# Fitting a minibinder to the loops of a glycosyltransferase

The target, an Actinomycetes glycosyltransferase or one domain of it: MRQELPLVLASLSTTDFPGQQQTLQNILDAAAEMPIRLVLTTGPAVDPAALNPPPNAEVHQYIPHRDVLPRCSAVVGHGGHSTTVQALAHGLPMIIIPMHPLLDQPMVGKAVAASGVGVVLPKNASPEKISTTLARILEDSTYAAAAGVIAERLADGRGTARAADAILDRIR

The starting 80-residue minibinder: SILLKKLKKAQKDTRKEKDEEIRNLDAIAVDILRQSKERGIGYDEVIKFHISDPKKQKIAKKAVEDIIKKYGLEELKKLN

A model of the two together, with the target as the first chain:
């Protein structure tokens, strides 16, 4: 029995964006096909009982990210500044699924993709597309390596609260 | 809460309006106000944290001000 399956955190927004519940369910459905463990947080806007998790996923309304991120191999986020910086500080590659164009989420996703740290998917991405993308970032070590470079910069005391600043600092 | 239900209804009504990019502004405005309360900072600072584009900042600020005007700040303090 393998006890070291990759752990993935999926955490979108605290805001109730259109389609967020369906995107969360698509992430759960993607995980069902994969040899991973998934921890998914819904935030206050989506009722955990409204989701149908597979056996390899845990659904919580809230978990302190510090309790999960050190054990993770990847993060699925929405491109919020705080969650993205936290994942990058742990050297974790990401899938970014932007939830609303008014916020910086698409810009953060573009920066993540351009830096080689992860991939952007639209909020209506199918479970198959999500699983294929997640498998790729877990199997291709270049994503984690790129995230590690950013994590080293953040550890050197040039931390920032905003993900775009952390990613776009090309000098280092 | 009853306020949260009213805000979700306003969210649906906004979908009948013209600009899809601006849909669900009420939900974003409420979350900005919640973060402002939780962090003890002005909502303008919350807006600038999440939105880099000055034109989008103005859209968000108007949405927040409209929510305050419609519901009153005292009712909005009950969002947590």
């Amino acid at each position: 029995m393998r006890q070291e399956l990759p752990l993935v955190l999926a955490s979108l927004s605290t805001t109730d964006f259109p389609g967020q519940q369906q995107t969360l369910q698509n992430i759960l459905d993607a995980a069902a096909e994969m040899p991973i463990r998934l921890v998914l947080t819904t935030g206050p806007a989506v009722d955990p009982a409204a989701l149908n998790p597979p056996p390899n996923a845990e659904v919580h309304q809230y978990i302190p990210h510090r309790d999960v991120l050190p054990r993770c191999s990847a993060v699925v986020g929405h491109g919020g500044h705080s969650t993205t910086v936290q994942a990058l500080a742990h050297g974790l590659p990401m899938i970014i699924i932007p939830m609303h164009p008014l916020l910086d989420q698409p810009m953060v996703g573009k920066a993540v993709a351009a830096s080689g740290v992860g991939v952007v998917l639209p909020k209506n991405a199918s479970p198959e597309k999500i699983s294929t993308t997640l498998a790729r970032i877990l199997e291709d070590s270049t994503y984690a390596a790129a995230a590690g470079v950013i994590a080293e910069r953040l550890a050197d005391g040039r931390g920032t609260a905003r993900a775009a600043d952390a990613i776009l600092d090309r000098i280092r | 809460s009853i306020l949260l239900k009213k805000l979700k209804k306003a969210q649906k009504d906004t979908r009948k309006e013209k600009d899809e990019e601006i849909r669900n502004l009420d939900a974003i405005a409420v979350d900005i106000l919640r973060q402002s309360k939780e962090r003890g900072i002005g909502y303008d600072e919350v807006i600038k944290f999440h939105i880099s584009d000055p034109k989008k900042q103005k859209i968000a600020k108007k949405a927040v001000e409209d929510i305050i005007k419609k519901y009153g700040l005292e009712e909005l303090k009950k969002l947590n």

The site consists mostly of loops. Binder helix 2 sets I28 against target F17, H100 and L102, and hydrogen-bonds to target T15 through D31. Further along the binder, F49 rests on target H81, A161 and R162, while H50 and S52 hydrogen-bond to target D104.

All structures and effects on binding here are computed predictions, not measurements. Each variant adds binder mutations to the parent sequence, the best design so far, and is compared with it.

## Polar contacts around the site

Should I expect R15→K with D31→N to boost binding?

Result: No, expect a large predicted decline. In the parent sequence, R15 has no steady contact and D31 bonds to target T15. Both mutations are conservative, yet the variant cannot be placed confidently on the target, so its contacts offer no explanation.

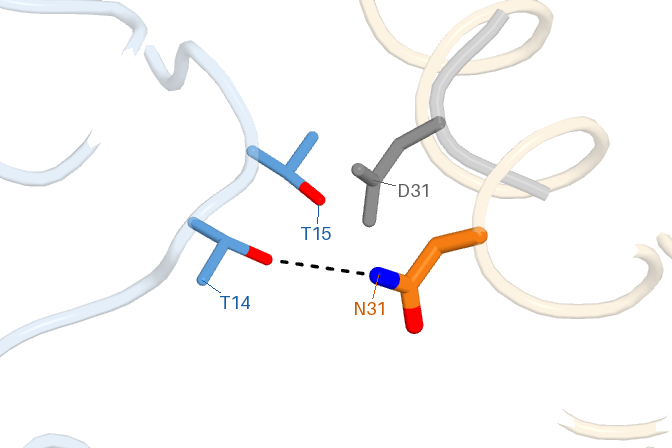
D31→N beside target T14 and T15, with the old side chain gray, the new one orange and target residues blue. The close-ups each come from a single predicted structure, whose polar contacts are dashed; the text counts only contacts that most of the models share.

Could R15→K, R39→N and H50→N give the binder a tighter hold?

Result: No, a much looser hold is predicted, with no reliable pose. Neither arginine steadily touches the target, and H50 bonds to target D104 through backbone atoms that asparagine also has. The cause is unclear.

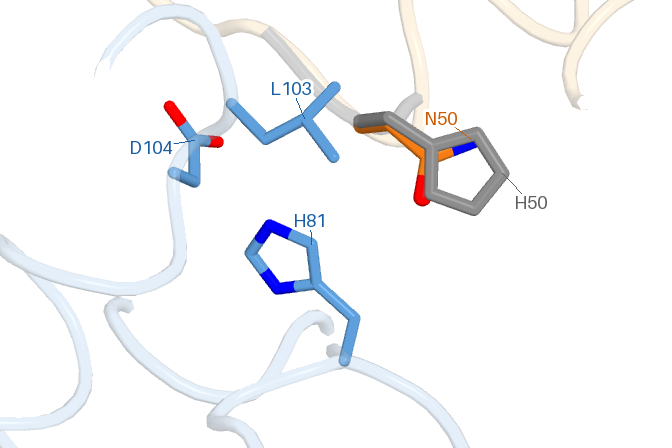
H50→N near target H81, L103 and D104.

If a variant with E21→V, N24→Y and K56→R were made, would it lose grip?

Result: Yes, its modelled grip loosens sharply, and its placement is uncertain. Originally E21 lies against target P101, N24 against target P18, and K56 bonds to the backbone of target P101. A bulky tyrosine may fit poorly here, but any of the mutations could be responsible.

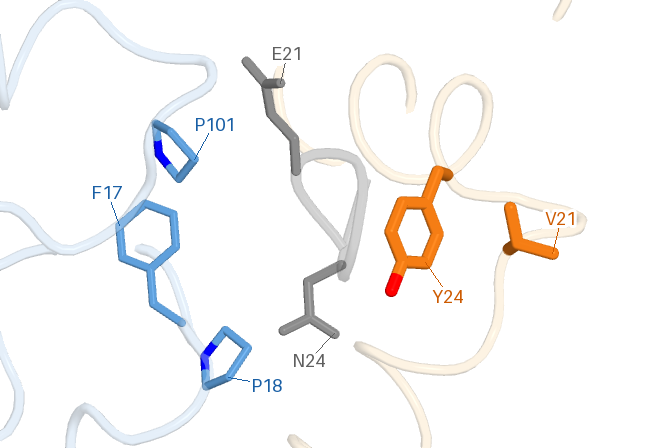
N24→Y and E21→V, overlaid on the parent pose, with target F17, P18 and P101.

Should I expect R15→K, D26→K and H50→N to boost binding?

Result: Yes, a large boost is predicted, and this becomes the parent sequence. K15 forms a salt bridge with target D16, N50 keeps the backbone bond to target D104, and D31 gains contacts with target T14 and T15. K26 makes no steady contact. Since R15→K and H50→N also appear together in a losing variant, the difference may lie in reversing the charge at 26 or keeping R39.

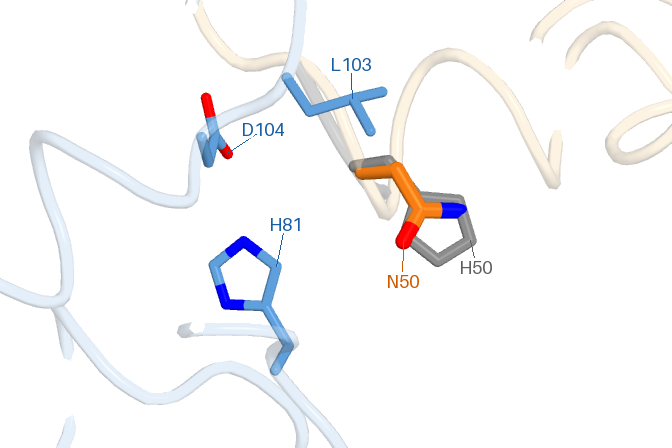
H50→N beside target H81, L103 and D104.

## Helix 2 and the target's threonine loop

Could R23→A, R34→L and K56→R tighten the hold?

Result: No, the computed hold is far looser. R56 adds hydrogen bonds to the backbone of target L102 and L103. However, A23 only grazes target P18, where arginine packs, L34 loses the bond to target T14, and D31 gives up its new contacts. These losses plausibly outweigh the gains.

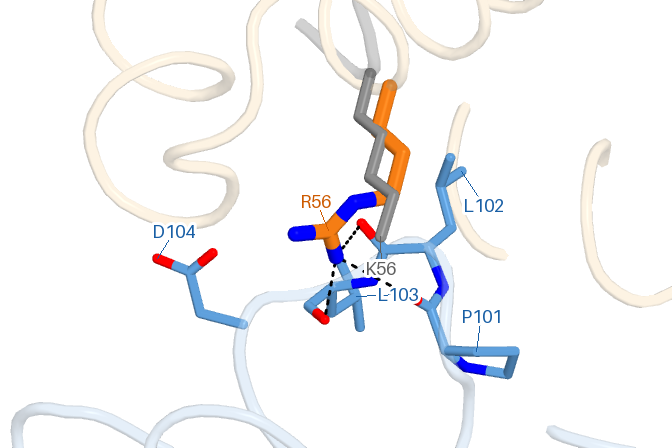
K56→R with target P101, L102, L103 and D104.

Would a variant with Q11→L, D31→S and N50→K lose grip?

Result: Yes, its predicted grip is much weaker, and no dependable pose emerges. Q11 only brushes the target and N50 uses its backbone, whereas D31 bonds to target T14 and T15. Serine may be too short to serve both threonines.

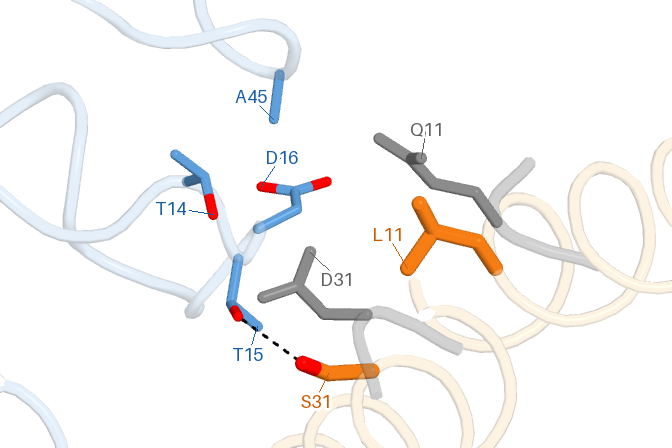
D31→S and Q11→L with target T14, T15, D16 and A45.

Should I expect a boost from E20→I, R23→F and D31→H?

Result: No, a steep decline is predicted, with the pose unresolved. In the parent sequence, E20 skims target P18 and R23 rests on it. Hydrophobic replacements might suit a proline, but histidine's ring at 31 could disrupt the bonds to the target threonines.

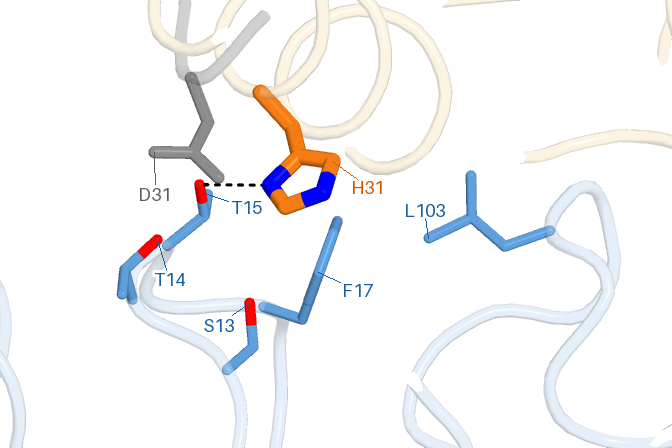
D31→H among target S13, T14, T15, F17 and L103.

## The hydrophobic patch around target L102 and L103

Could E20→L, I28→E and R34→P give a tighter hold?

Result: No, the modelled hold loosens greatly, and the binder finds no clear position. Glutamate would put a charge where I28 meets target F17 and L102. Proline would remove R34's bond to target T14 and could distort helix 2.

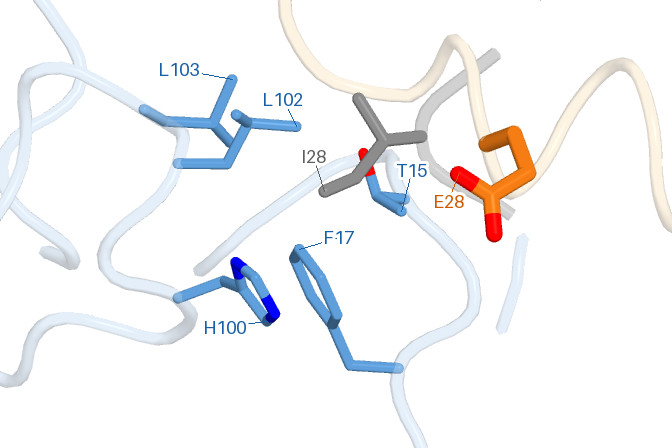
I28→E, overlaid on the parent pose, with target F17, H100, L102 and L103.

If K15→G, L25→F and K56→W were made, would the binder lose grip?

Result: Yes, a large loss is predicted, without a trustworthy pose. Glycine cannot keep the salt bridge to target D16, and tryptophan probably cannot copy lysine's bond to the target P101 backbone. Both new rings may also crowd target L102, which L25 only just reaches.

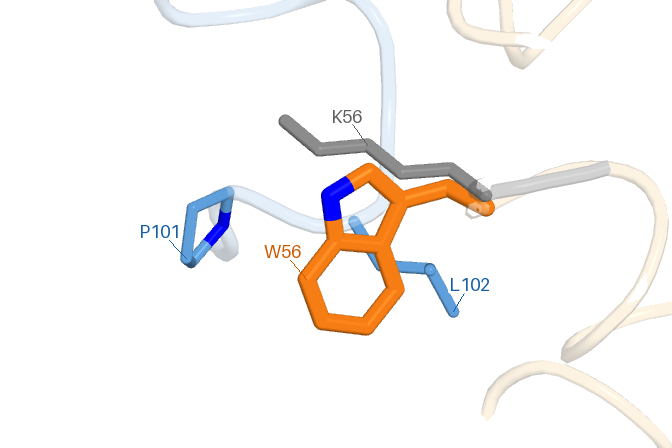
K56→W, overlaid on the parent pose, with target P101 and L102.

Should I expect Q35→R with I51→N to improve binding?

Result: No, expect a large decline in computed binding, with placement uncertain. Q35 hardly meets target T14, but I51 packs against target L103. Polar asparagine is probably a poor partner for that leucine.

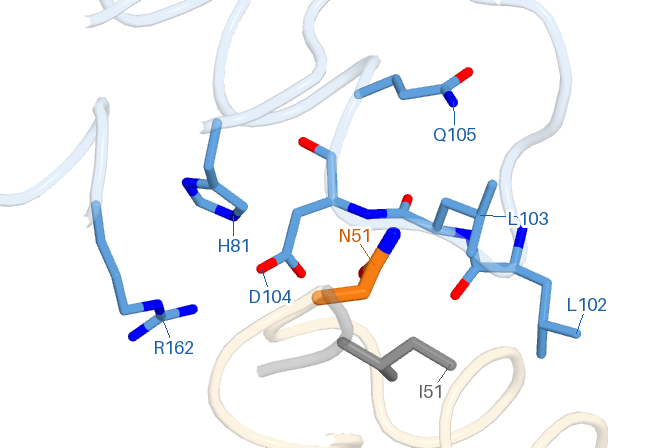
I51→N, overlaid on the parent pose, with target H81, L103, D104 and R162.

Could D31→N with I32→F strengthen the hold?

Result: Yes, a tighter hold is predicted, and both mutations enter the parent sequence. I32 has no steady contact, whereas the larger F32 reaches target L103, plausibly extending the hydrophobic interface. N31 keeps hydrogen bonds to target T14 and T15, though it drops some of aspartate's other contacts.

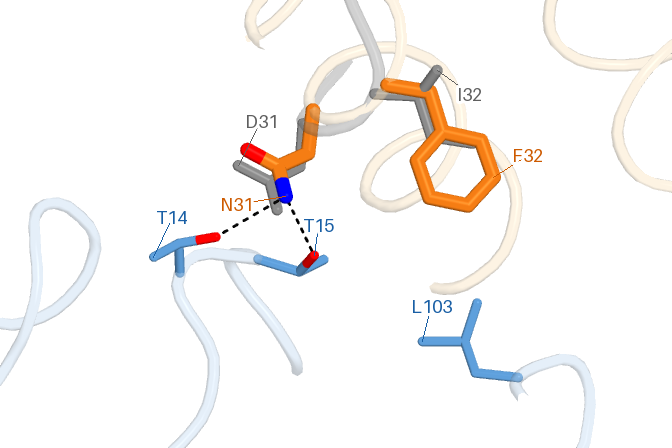
D31→N and I32→F with target T14, T15 and L103.

Would a variant with I28→V and F32→R lose grip?

Result: Yes, its expected grip is far weaker, and it has no convincing pose. I28 now touches target F17, H100, L102 and L103. Valine may underfill that space, while arginine would bring a charge to the leucine that F32 covers.

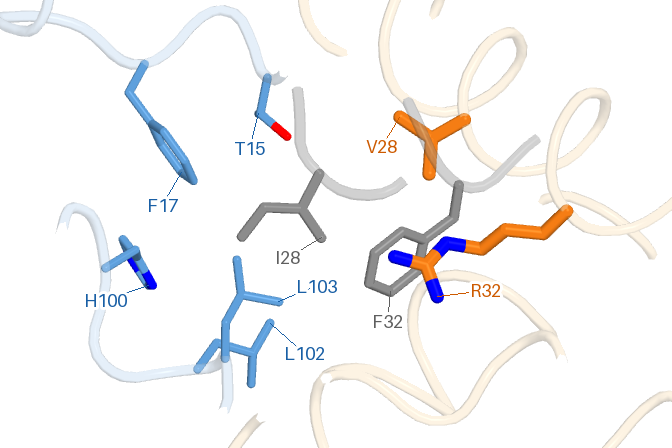
I28→V and F32→R, overlaid on the parent pose, with target F17, H100, L102 and L103.

## Helices 2 and 4 beside the patch

Should I expect N31→D, Q57→R and L79→Q to boost binding?

Result: No, predicted binding is about the same, and the parent sequence stays. D31 regains its earlier contacts with target T14 and T15, while positions 57 and 79 remain off the interface. Aspartate and asparagine seem interchangeable in this setting, which suggests that F32 drives the preceding gain.

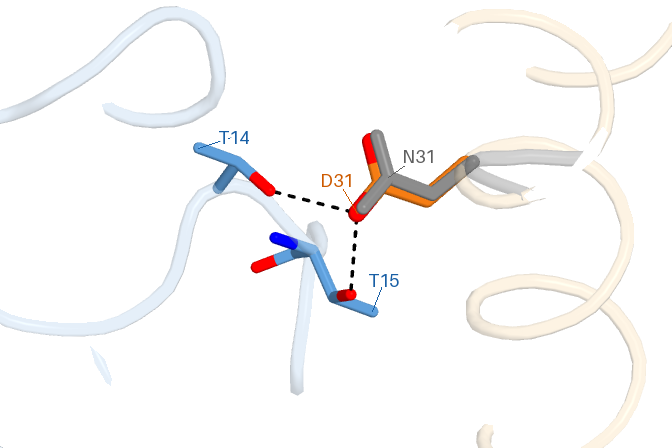
N31→D beside target T14 and T15.

Could N24→Q with I59→L give a tighter hold?

Result: No, the predicted hold is much looser, and the pose is in doubt. N24 sits against target P18 and H100, and I59 against target L102. Both mutations preserve chemical character, so length or branching probably matters at one or both positions.

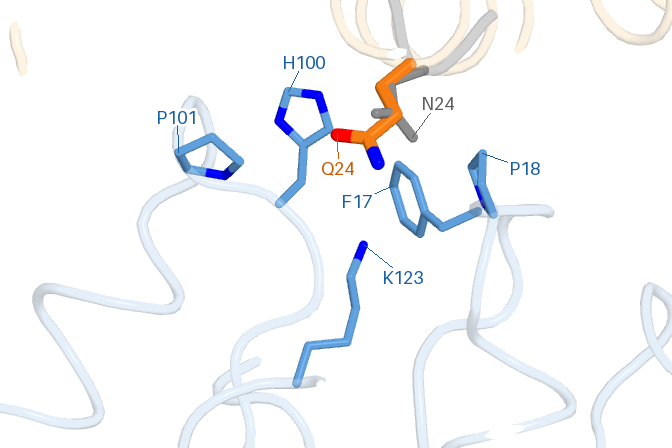
N24→Q with target F17, P18, H100, P101 and K123.

If K15→R, A27→K and K56→M were made, would the grip loosen?

Result: Yes, the modelled grip loosens greatly, leaving no settled pose. K15 by now only grazes target D16, and A27 lightly touches target T15 and D16. Lysine at 27 may crowd that loop, and methionine cannot donate K56's hydrogen bond to target P101.

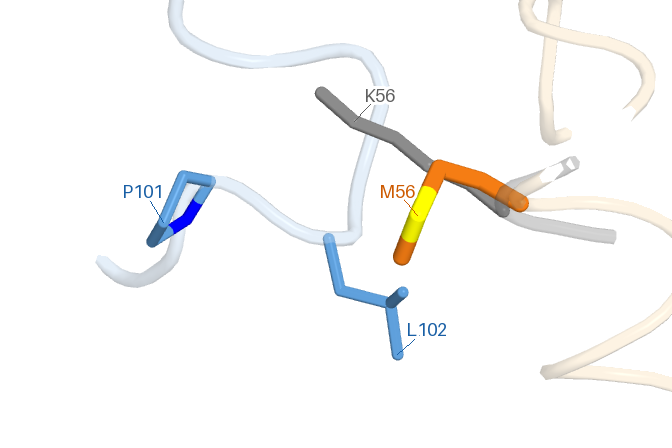
K56→M, overlaid on the parent pose, with target P101 and L102.

## The whole interface

The best design carries R15→K, D26→K, D31→N, I32→F and H50→N. It has a confidently modelled interface and is predicted to bind far better than the start.

Its sequence: SILLKKLKKAQKDTKKEKDEEIRNLKAIAVNFLRQSKERGIGYDEVIKFNISDPKKQKIAKKAVEDIIKKYGLEELKKLN

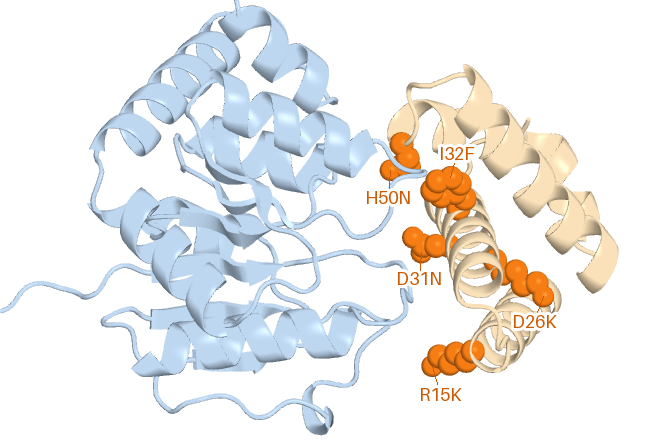
The final complex, with the target pale blue, the binder pale orange and side chains that differ from the start as orange spheres.

The predictions favor a hydrophobic center, with binder I28, F32, I51 and I59 covering target F17, L102 and L103. Around it, they favor asparagine or aspartate at 31 for target T14 and T15, a compact N24 against target P18, and lysine at 56 for the target P101 backbone. Position 50 pairs backbones with target D104. Aromatic F49 and small, polar S52, neither of them varied, both engage target R162.

Because every variant combines mutations, the warnings are inferences. The predictions disfavor charged or polar side chains in the hydrophobic center, proline within helix 2, serine or histidine at 31, and trading away contacts with target T14 through P18 for extra hydrogen bonds elsewhere.